# Mutating a nanobody against ribosomal protein uL30

The target was bacterial large ribosomal subunit protein uL30.

Target sequence: MWYLTDKKAKAMGKIRITQIRSQINRPKNQKLTLEALGLKKNQQSVEHEETPQIKGMVNKVKHLVKVENV

Starting nanobody, numbered sequentially rather than by an antibody scheme: EVQLVESGGGLVQPGGSLRLSCAASGFTFSKYEMSWVRQAPGKGLEWVATIFHKRNFIDYVDSVKGRFTISRDNAKKSLYLQMNSLRAEDTAVYYCAALYFDESSRRYVAMYRGQGTLVTVSS

A model of the two together, with the target as the first chain:
């Protein structure tokens, strides 16, 4: 399992991602990225391990979300 | 048991091309999001591209858009990365990664990575 391997190489944190802006009238890729993060509506939150894939997705929609370390 | 085996890395001159492959086994390939990540010498892991199993969604880090193409063949349980117009900054170990998103919990509940294949772009 990759997560355990990455913890040995470098500490991986957990992050809480909250959607703070509407998906309406956003480019299709931004909507799909929010869906891939598990976000469907404003004020909804999810928690994920801060893997490279999650960081990439968050970066694509950073103007639509708030990110907190947990 | 899950296995991801990357191949196709090598030494190439700037402007050249390489095609990476990843053979997968031990899980239901068609239900996993597949990604390439890379690690340049002395750097952390950087996400490169993801191809999602549904909604025909593909995304790339900005630095590789227009040069790299991710694809998958679910029948062959294989993931590919076509890399064109390679630059020195593309030098890295490239890893195949598989992630399973559980819709009911809205979480990624399985994450696997291969051992990597080295790509060196140098004159």
């Amino acid at each position: 399992m990759w997560y355990l391997t990455d913890k040995k190489a470098k500490a991986m944190g957990k992050i809480r991602i909250t959607q703070i802006r509407s998906q309406i009238n956003r480019p299709k890729n931004q909507k799909l990225t929010l869906e891939a993060l598990g976000l469907k509506k404003n004020q909804q939150s999810v928690e994920h391990e801060e893997t490279p894939q999650i960081k990439g997705m968050v970066n694509k929609v950073k103007h639509l979300v708030k990110v907190e370390n947990v | 048991e899950v296995q991801l085996v990357e191949s196709g890395g090598g030494l190439v001159q700037p402007g050249g091309s390489l095609r990476l492959s990843c053979a997968a086994s031990g899980f239901t390939f068609s239900k996993y999001e597949m990604s390439w990540v890379r690690q340049a010498p002395g750097k952390g892991l950087e996400w490169v591209a993801t191809i999602f199993h549904k909604r025909n969604f593909i995304d790339y880090v900005d630095s590789v858009k227009g040069r790299f193409t991710i694809s998958r063949d679910n029948a062959k349980k294989s993931l590919y990365l076509q890399m064109n117009s390679l630059r020195a900054e593309d030098t890295a170990v490239y890893y195949c990664a598989a992630l399973y998103f559980d819709e009911s919990s809205r979480r990624y509940v399985a994450m696997y990575r291969g051992q990597g294949t080295l790509v060196t772009v140098s004159s």

All structures and outcomes described here were predicted by computation, and none was measured in an experiment.

## R55G

Predicted affinity fell sharply with R55G. In the parent, Arg55 of CDR2 lay against target Leu32 and formed a salt bridge with target Glu35. The mutant could not be placed on the target with confidence. Glycine has neither the aliphatic stem nor the positive tip that made those contacts, and it may also have loosened the loop.

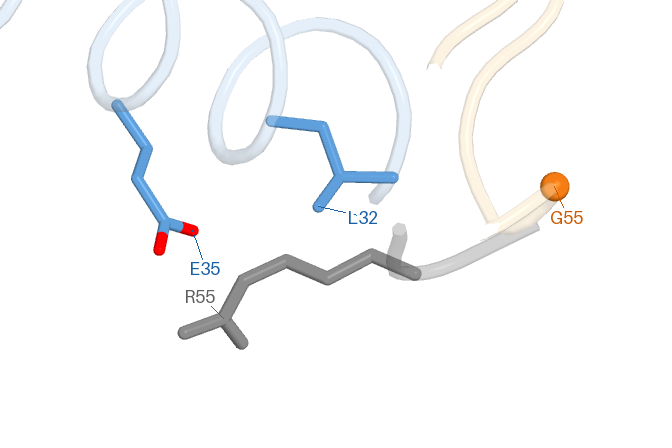
R55G near target Leu32 and Glu35, with the mutant laid onto the parent's pose; close-ups show the old side chain in gray, the new one in orange and target residues in blue. In every panel, a dashed line is a polar contact in that particular model; the text follows the consensus of the predictions, so the two can differ.

## F57L+R106N

With F57L+R106N, computed binding went far down. Phe57 in CDR2 had covered target Asn29, Leu32 and Thr33. Arg106 in CDR3 had rested against target Gly38 and Gln44, with a hydrogen bond to the Gly38 backbone. No reliable pose emerged for the mutant. Both replacements were smaller and plausibly left gaps, but their effects could not be separated here.

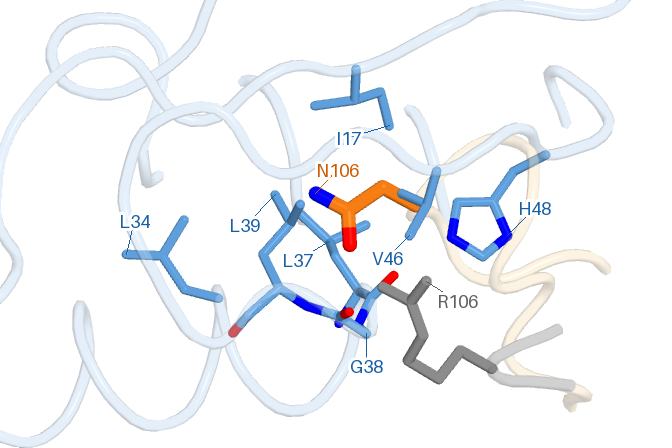
R106N, with the mutant laid onto the parent's pose, near target residues including Leu37, Gly38, Val46 and His48.

## A110R

A110R made the modelled interaction stronger. Neither alanine nor arginine at this CDR3 position kept a steady contact with the target, so the contacts did not explain the gain. The mutant became the new parent.

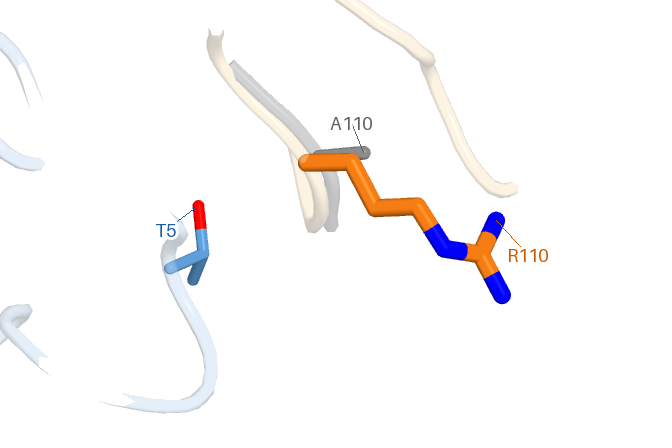
A110R, shown with target Thr5.

## F57L

On its own, F57L caused a large decrease in predicted affinity. Where the phenyl ring had spanned target Asn29, Leu32 and Thr33, leucine reached only Leu32. A contact between binder Ser35 and target Gln53 also disappeared. Hydrophobic character alone was apparently insufficient, and this stretch of helix seemed to favor a broad, flat ring.

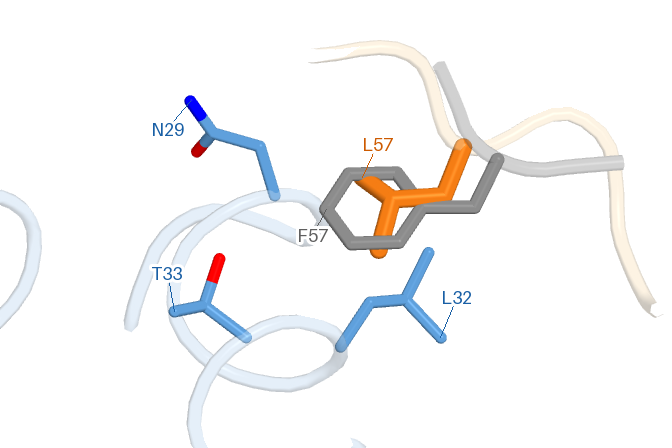
F57L beside target Asn29, Leu32 and Thr33.

## E33D

The modelled interaction got weaker with E33D. This CDR1 residue had no steady target contact before or after losing one methylene group. The differences appeared in CDR3, where Phe101 left target Gly38, and Tyr108 lost both its hydrogen bond to the target Ala36 backbone and its contact with target His48. The effect was probably indirect, through the positioning of that loop.

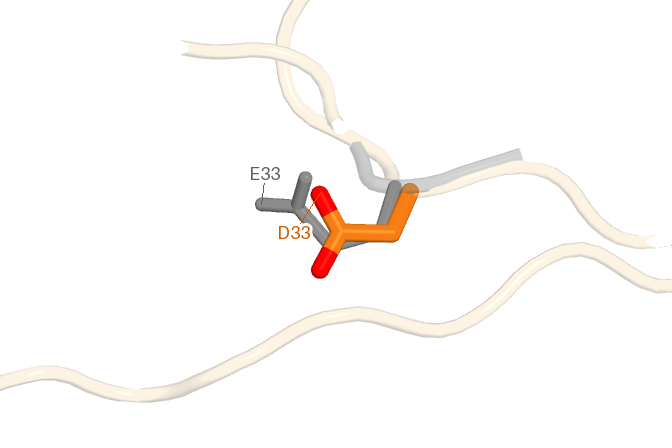
E33D, with no target residue close enough to be drawn.

## F52L+R110N

F52L+R110N was expected to hurt binding considerably. Leu52 in CDR2 still touched target Ala36, as Phe52 had, and position 110 still had no steady partner. Elsewhere, binder Phe57 lost target Asn29, while binder Arg106 left target Gln44 and came near the like charge of target Lys40. The smaller residue at 52 may have unsettled its neighbors, but the mutant also gave up the favorable Arg110, so neither mutation could take the blame alone.

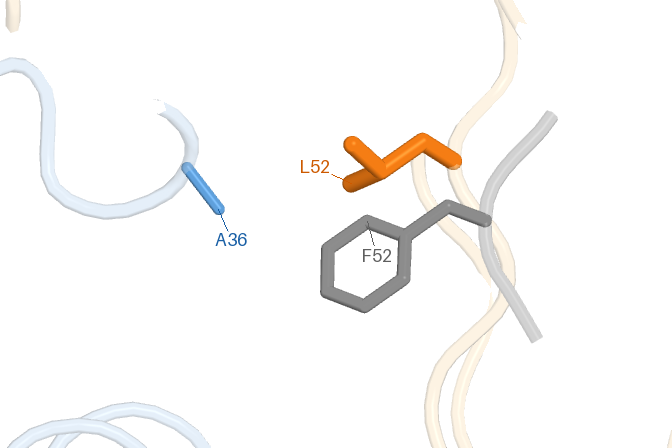
F52L next to target Ala36.

## M111N

Predicted affinity rose with M111N. Met111 in CDR3 had packed against target Thr51, whereas asparagine only grazed target Thr51 and Gln53. Binder Ser35 lost target Gln53, and binder Arg106 lost target Gln44 and approached target Lys40.

None of these changes was an obvious gain, so the contacts left the result unexplained. A smaller polar side chain may simply have sat more comfortably beside threonine and glutamine. The mutation was carried forward with A110R.

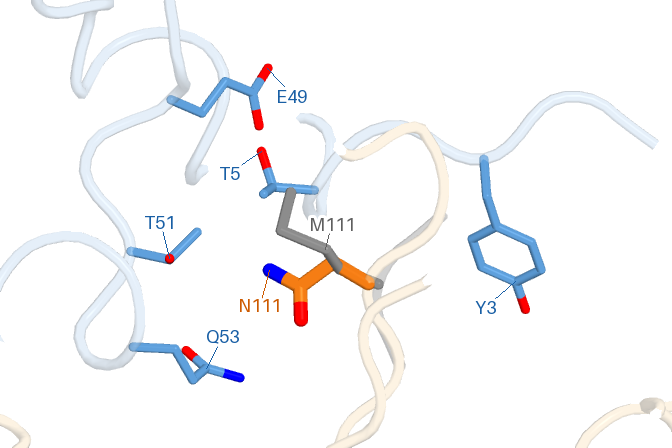
M111N among target Tyr3, Thr5, Glu49, Thr51 and Gln53.

## Y108L

Y108L sent computed binding steeply down. In the parent, Tyr108 of CDR3 nestled against target Ala36, His48, Ile54 and Met57 and hydrogen-bonded to the Ala36 backbone. The mutant had no dependable binding pose. Tyrosine probably suited this largely hydrophobic site because it combined a wide ring with a polar tip, and leucine offers neither.

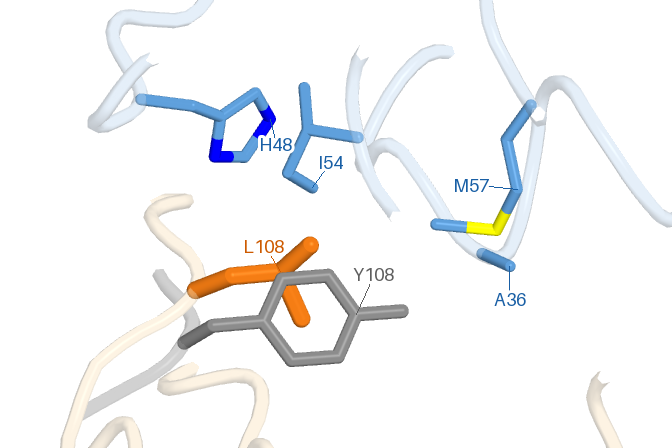
Y108L with target Ala36, His48, Ile54 and Met57.

## Y108T

Predicted affinity also fell a long way with Y108T. The pose shifted, and Thr108 formed a backbone-to-backbone hydrogen bond with target Glu47 and another hydrogen bond with target His48. Binder Ser35, Asp59 and Leu99 gained contacts with target Gln53, Thr33 and Ile54, respectively, while binder Phe57 lost target Asn29. The new contacts apparently could not make up for the tyrosine's packing. Neither a hydrophobic side chain nor a small hydroxyl-bearing one had been able to stand in for it.

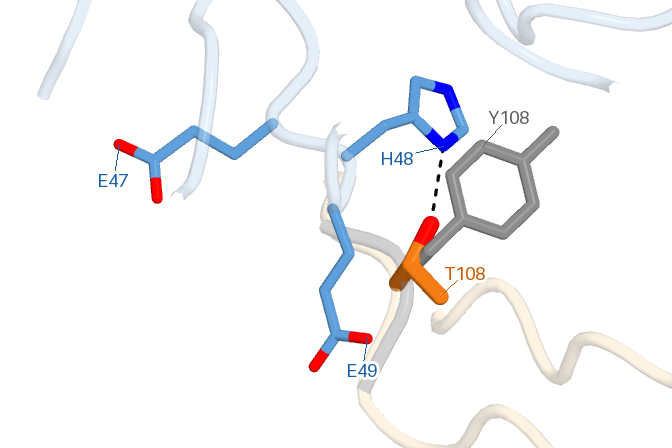
Y108T near target Glu47, His48 and Glu49, with the parent laid onto the new pose.

## E33S+K54R

Computed binding went up with E33S+K54R. Lys54 in CDR2 had made no steady target contact, but Arg54 formed a salt bridge with target Glu35, which was already paired with binder Arg55. Position 33 again had no steady contact. The longer reach and forked tip of arginine offered a plausible explanation, although neither mutation was tried alone and Ser33 may have contributed indirectly. Both joined A110R and M111N in the parent.

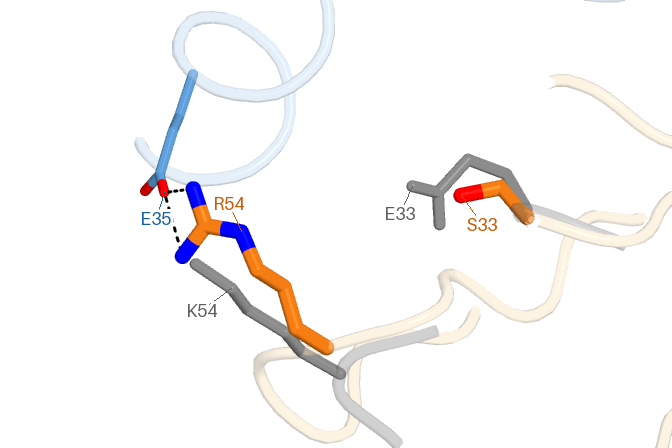
K54R and E33S, shown with target Glu35.

## R54K+R55G

R54K+R55G left the modelled interaction much weaker. It removed both arginines that had paired with target Glu35, along with the contact between Arg55 and target Leu32, and no convincing pose was found. Keeping a positive charge at 54 did not rescue the mutant, in line with the earlier result for Gly55 beside Lys54.

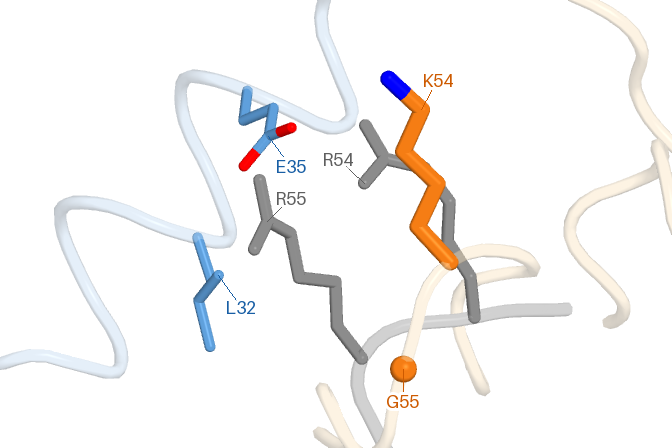
R55G and R54K near target Leu32 and Glu35.

## R55N+F57T

A large fall in predicted affinity followed R55N+F57T. Together, Arg55 and Phe57 had covered target Asn29, Leu32 and Thr33 and supplied a salt bridge to target Glu35. The mutant's placement was too uncertain to assign contacts. Two short, neutral, polar side chains were probably unable to cover the leucine or complement the glutamate.

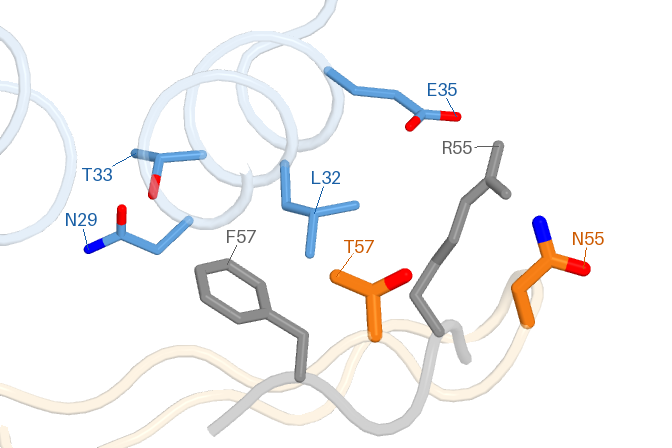
F57T and R55N with target Asn29, Leu32, Thr33 and Glu35.

## L99Q

L99Q was expected to hurt binding badly. Leu99 in CDR3 had leaned on target Gln53, and glutamine kept that contact while adding a hydrogen bond to the same residue. However, framework Val37 of the binder lost its own contact with Gln53. An amide must shed water to enter an interface, and the new hydrogen bond may not have repaid that cost or the disturbed packing.

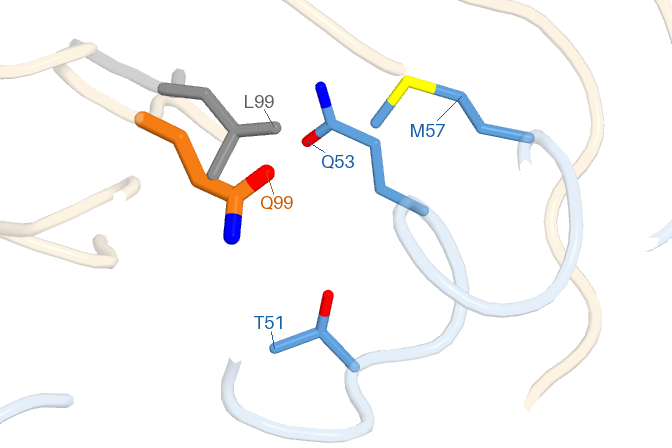
L99Q beside target Thr51, Gln53 and Met57.

## L99M

Predicted affinity was essentially unchanged by L99M. Methionine lay against target Gln53 as leucine had, and binder Ser35 gained a contact with that residue. Because methionine and glutamine are similar in size, the contrast between them suggested that position 99 needed to stay nonpolar, even opposite a polar residue. The parent kept Leu99.

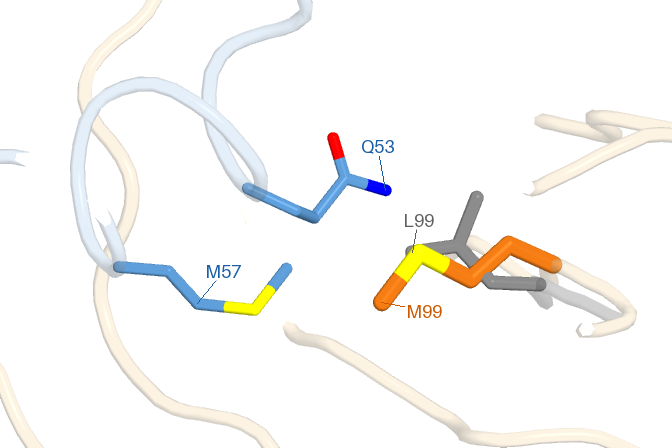
L99M beside target Gln53 and Met57.

## F52L+R106Y

With F52L+R106Y, the modelled interaction became far weaker. Phe52 touched target Ala36 and Met57 in this parent, and leucine retained only Ala36. Tyr106 lay against target Gly38 and Val46 but lacked the arginine's hydrogen bond to the Gly38 backbone and its contact with target Gln44.

In CDR2, Arg55 also lost target Leu32 and Glu35, and Phe57 lost target Asn29. That last contact had vanished in both mutants carrying Leu52, hinting that the Phe52 ring supported the loop, though F52L was never isolated.

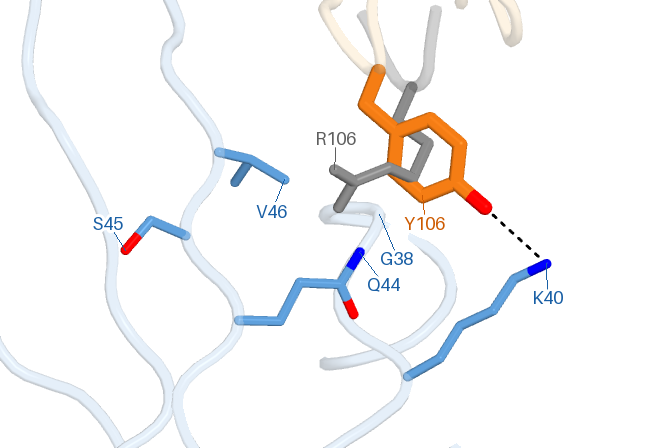
R106Y in the double mutant, with target Gly38, Lys40, Gln44, Ser45 and Val46.

## R106Y

R106Y alone was enough to decrease predicted affinity greatly. Tyrosine stayed against target Gly38 and gained both packing and a hydrogen bond with target Lys40. It gave up the hydrogen bond to the Gly38 backbone and the contact with target Gln44. A flexible arginine, with several hydrogen-bond donors at its tip, probably reached the backbone of this target loop in a way that a rigid ring could not.

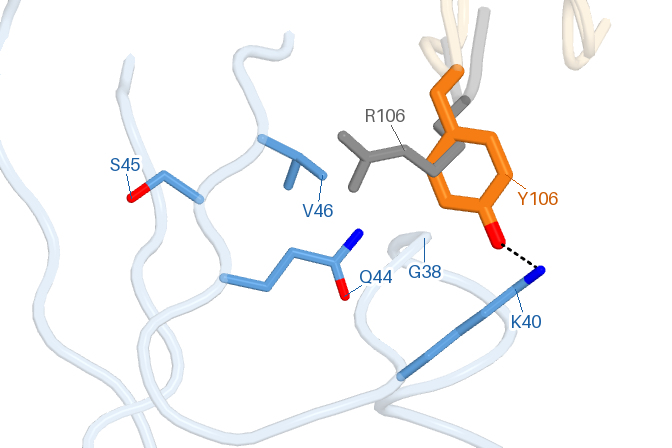
R106Y as a single mutation, with target Gly38, Lys40, Gln44, Ser45 and Val46.

## R110H

Computed binding stayed about level with R110H. Arg110 had no steady target contact, whereas His110 made a backbone hydrogen bond to target Asp6, without evident benefit. Histidine is mostly uncharged at neutral pH, so the earlier gain over alanine may not have depended on a full positive charge. Arg110 was retained.

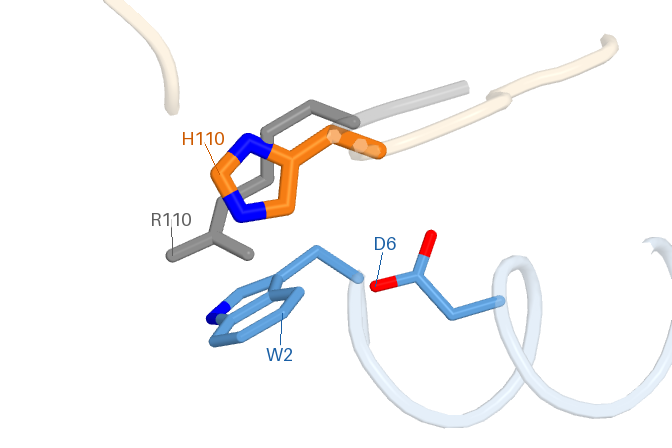
R110H near target Trp2 and Asp6.

## R55I+R106S

Predicted affinity fell heavily with R55I+R106S. Ile55 touched target Leu32, Glu35 and Ala36 but could not form the arginine's salt bridge. Ser106 lost the hold on target Gly38 and Gln44 and merely brushed target Val46, Glu47 and His48. Binder Arg54 gained a hydrogen bond to the Glu35 backbone, while binder Asp59 stopped packing against target Lys60. The added contacts seemed a poor exchange for those of the two arginines, although each mutation's share was unknown.

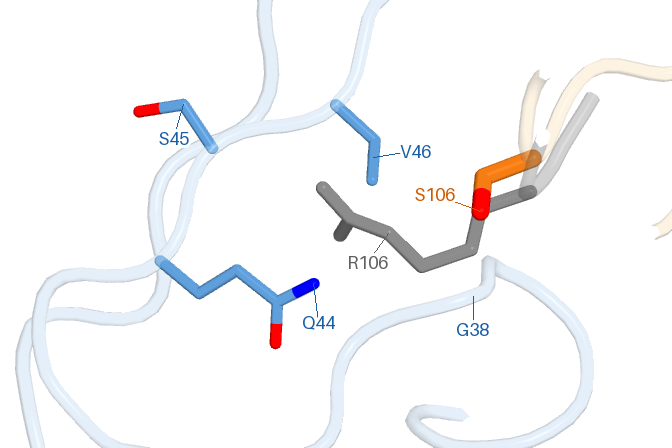
R106S with target Gly38, Gln44, Ser45 and Val46.

## E33S+K54R+A110R+M111N

The best design overall carried E33S+K54R+A110R+M111N. Its predicted affinity was far above that of the starting nanobody, and its interface was modelled with confidence.

Final sequence: EVQLVESGGGLVQPGGSLRLSCAASGFTFSKYSMSWVRQAPGKGLEWVATIFHRRNFIDYVDSVKGRFTISRDNAKKSLYLQMNSLRAEDTAVYYCAALYFDESSRRYVRNYRGQGTLVTVSS

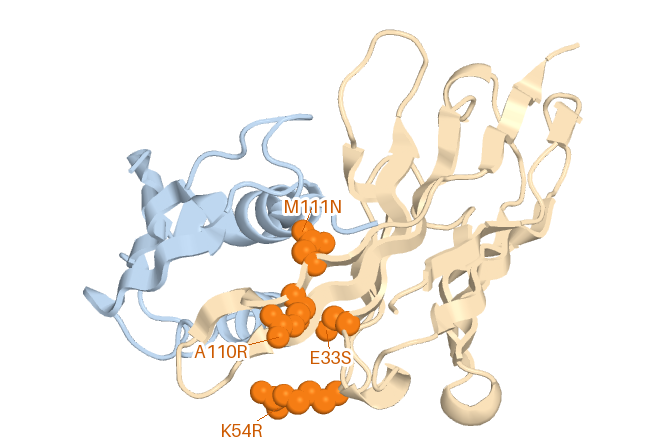
The whole final complex, with the target in pale blue, the binder in pale orange and the side chains that differ from the start as orange spheres.

## What the predictions favored

In CDR2, the predictions favored aromatic rings alongside positive charges. Phe57 covered target Asn29, Leu32 and Thr33, while Arg54 and Arg55 shared target Glu35. Phe52 lay against target Ala36 and Met57. The support for Phe52 and Arg54 came only from double mutants.

In CDR3, they favored tyrosine at 108 for the site formed by target Ala36, His48, Ile54 and Met57, and arginine at 106 for target Gly38 and Gln44. Each combined packing with a hydrogen bond to the target backbone. Position 99 was best served by a nonpolar side chain, leucine or methionine, against target Gln53.

The framework also carried part of the interface, though these positions were never varied. Binder Val37, Leu45 and Trp47 gathered around target Pro52 and Gln53, and binder Trp47, Asp59, Tyr60 and Asp62 engaged target Lys60, the aspartates through salt bridges.

Predicted gains came from positions that began with little or no target contact: Ser33 together with Arg54, arginine at 110 (where histidine did about as well), and asparagine at 111. The predictions argued against shrinking the aromatics at 57 and 108, replacing Arg55 or Arg106, and placing glutamine at 99 or aspartate at 33. They also disfavored trading an established contact for a new hydrogen bond, since Thr108, Gln99 and Tyr106 each gained at least one while computed binding went far down.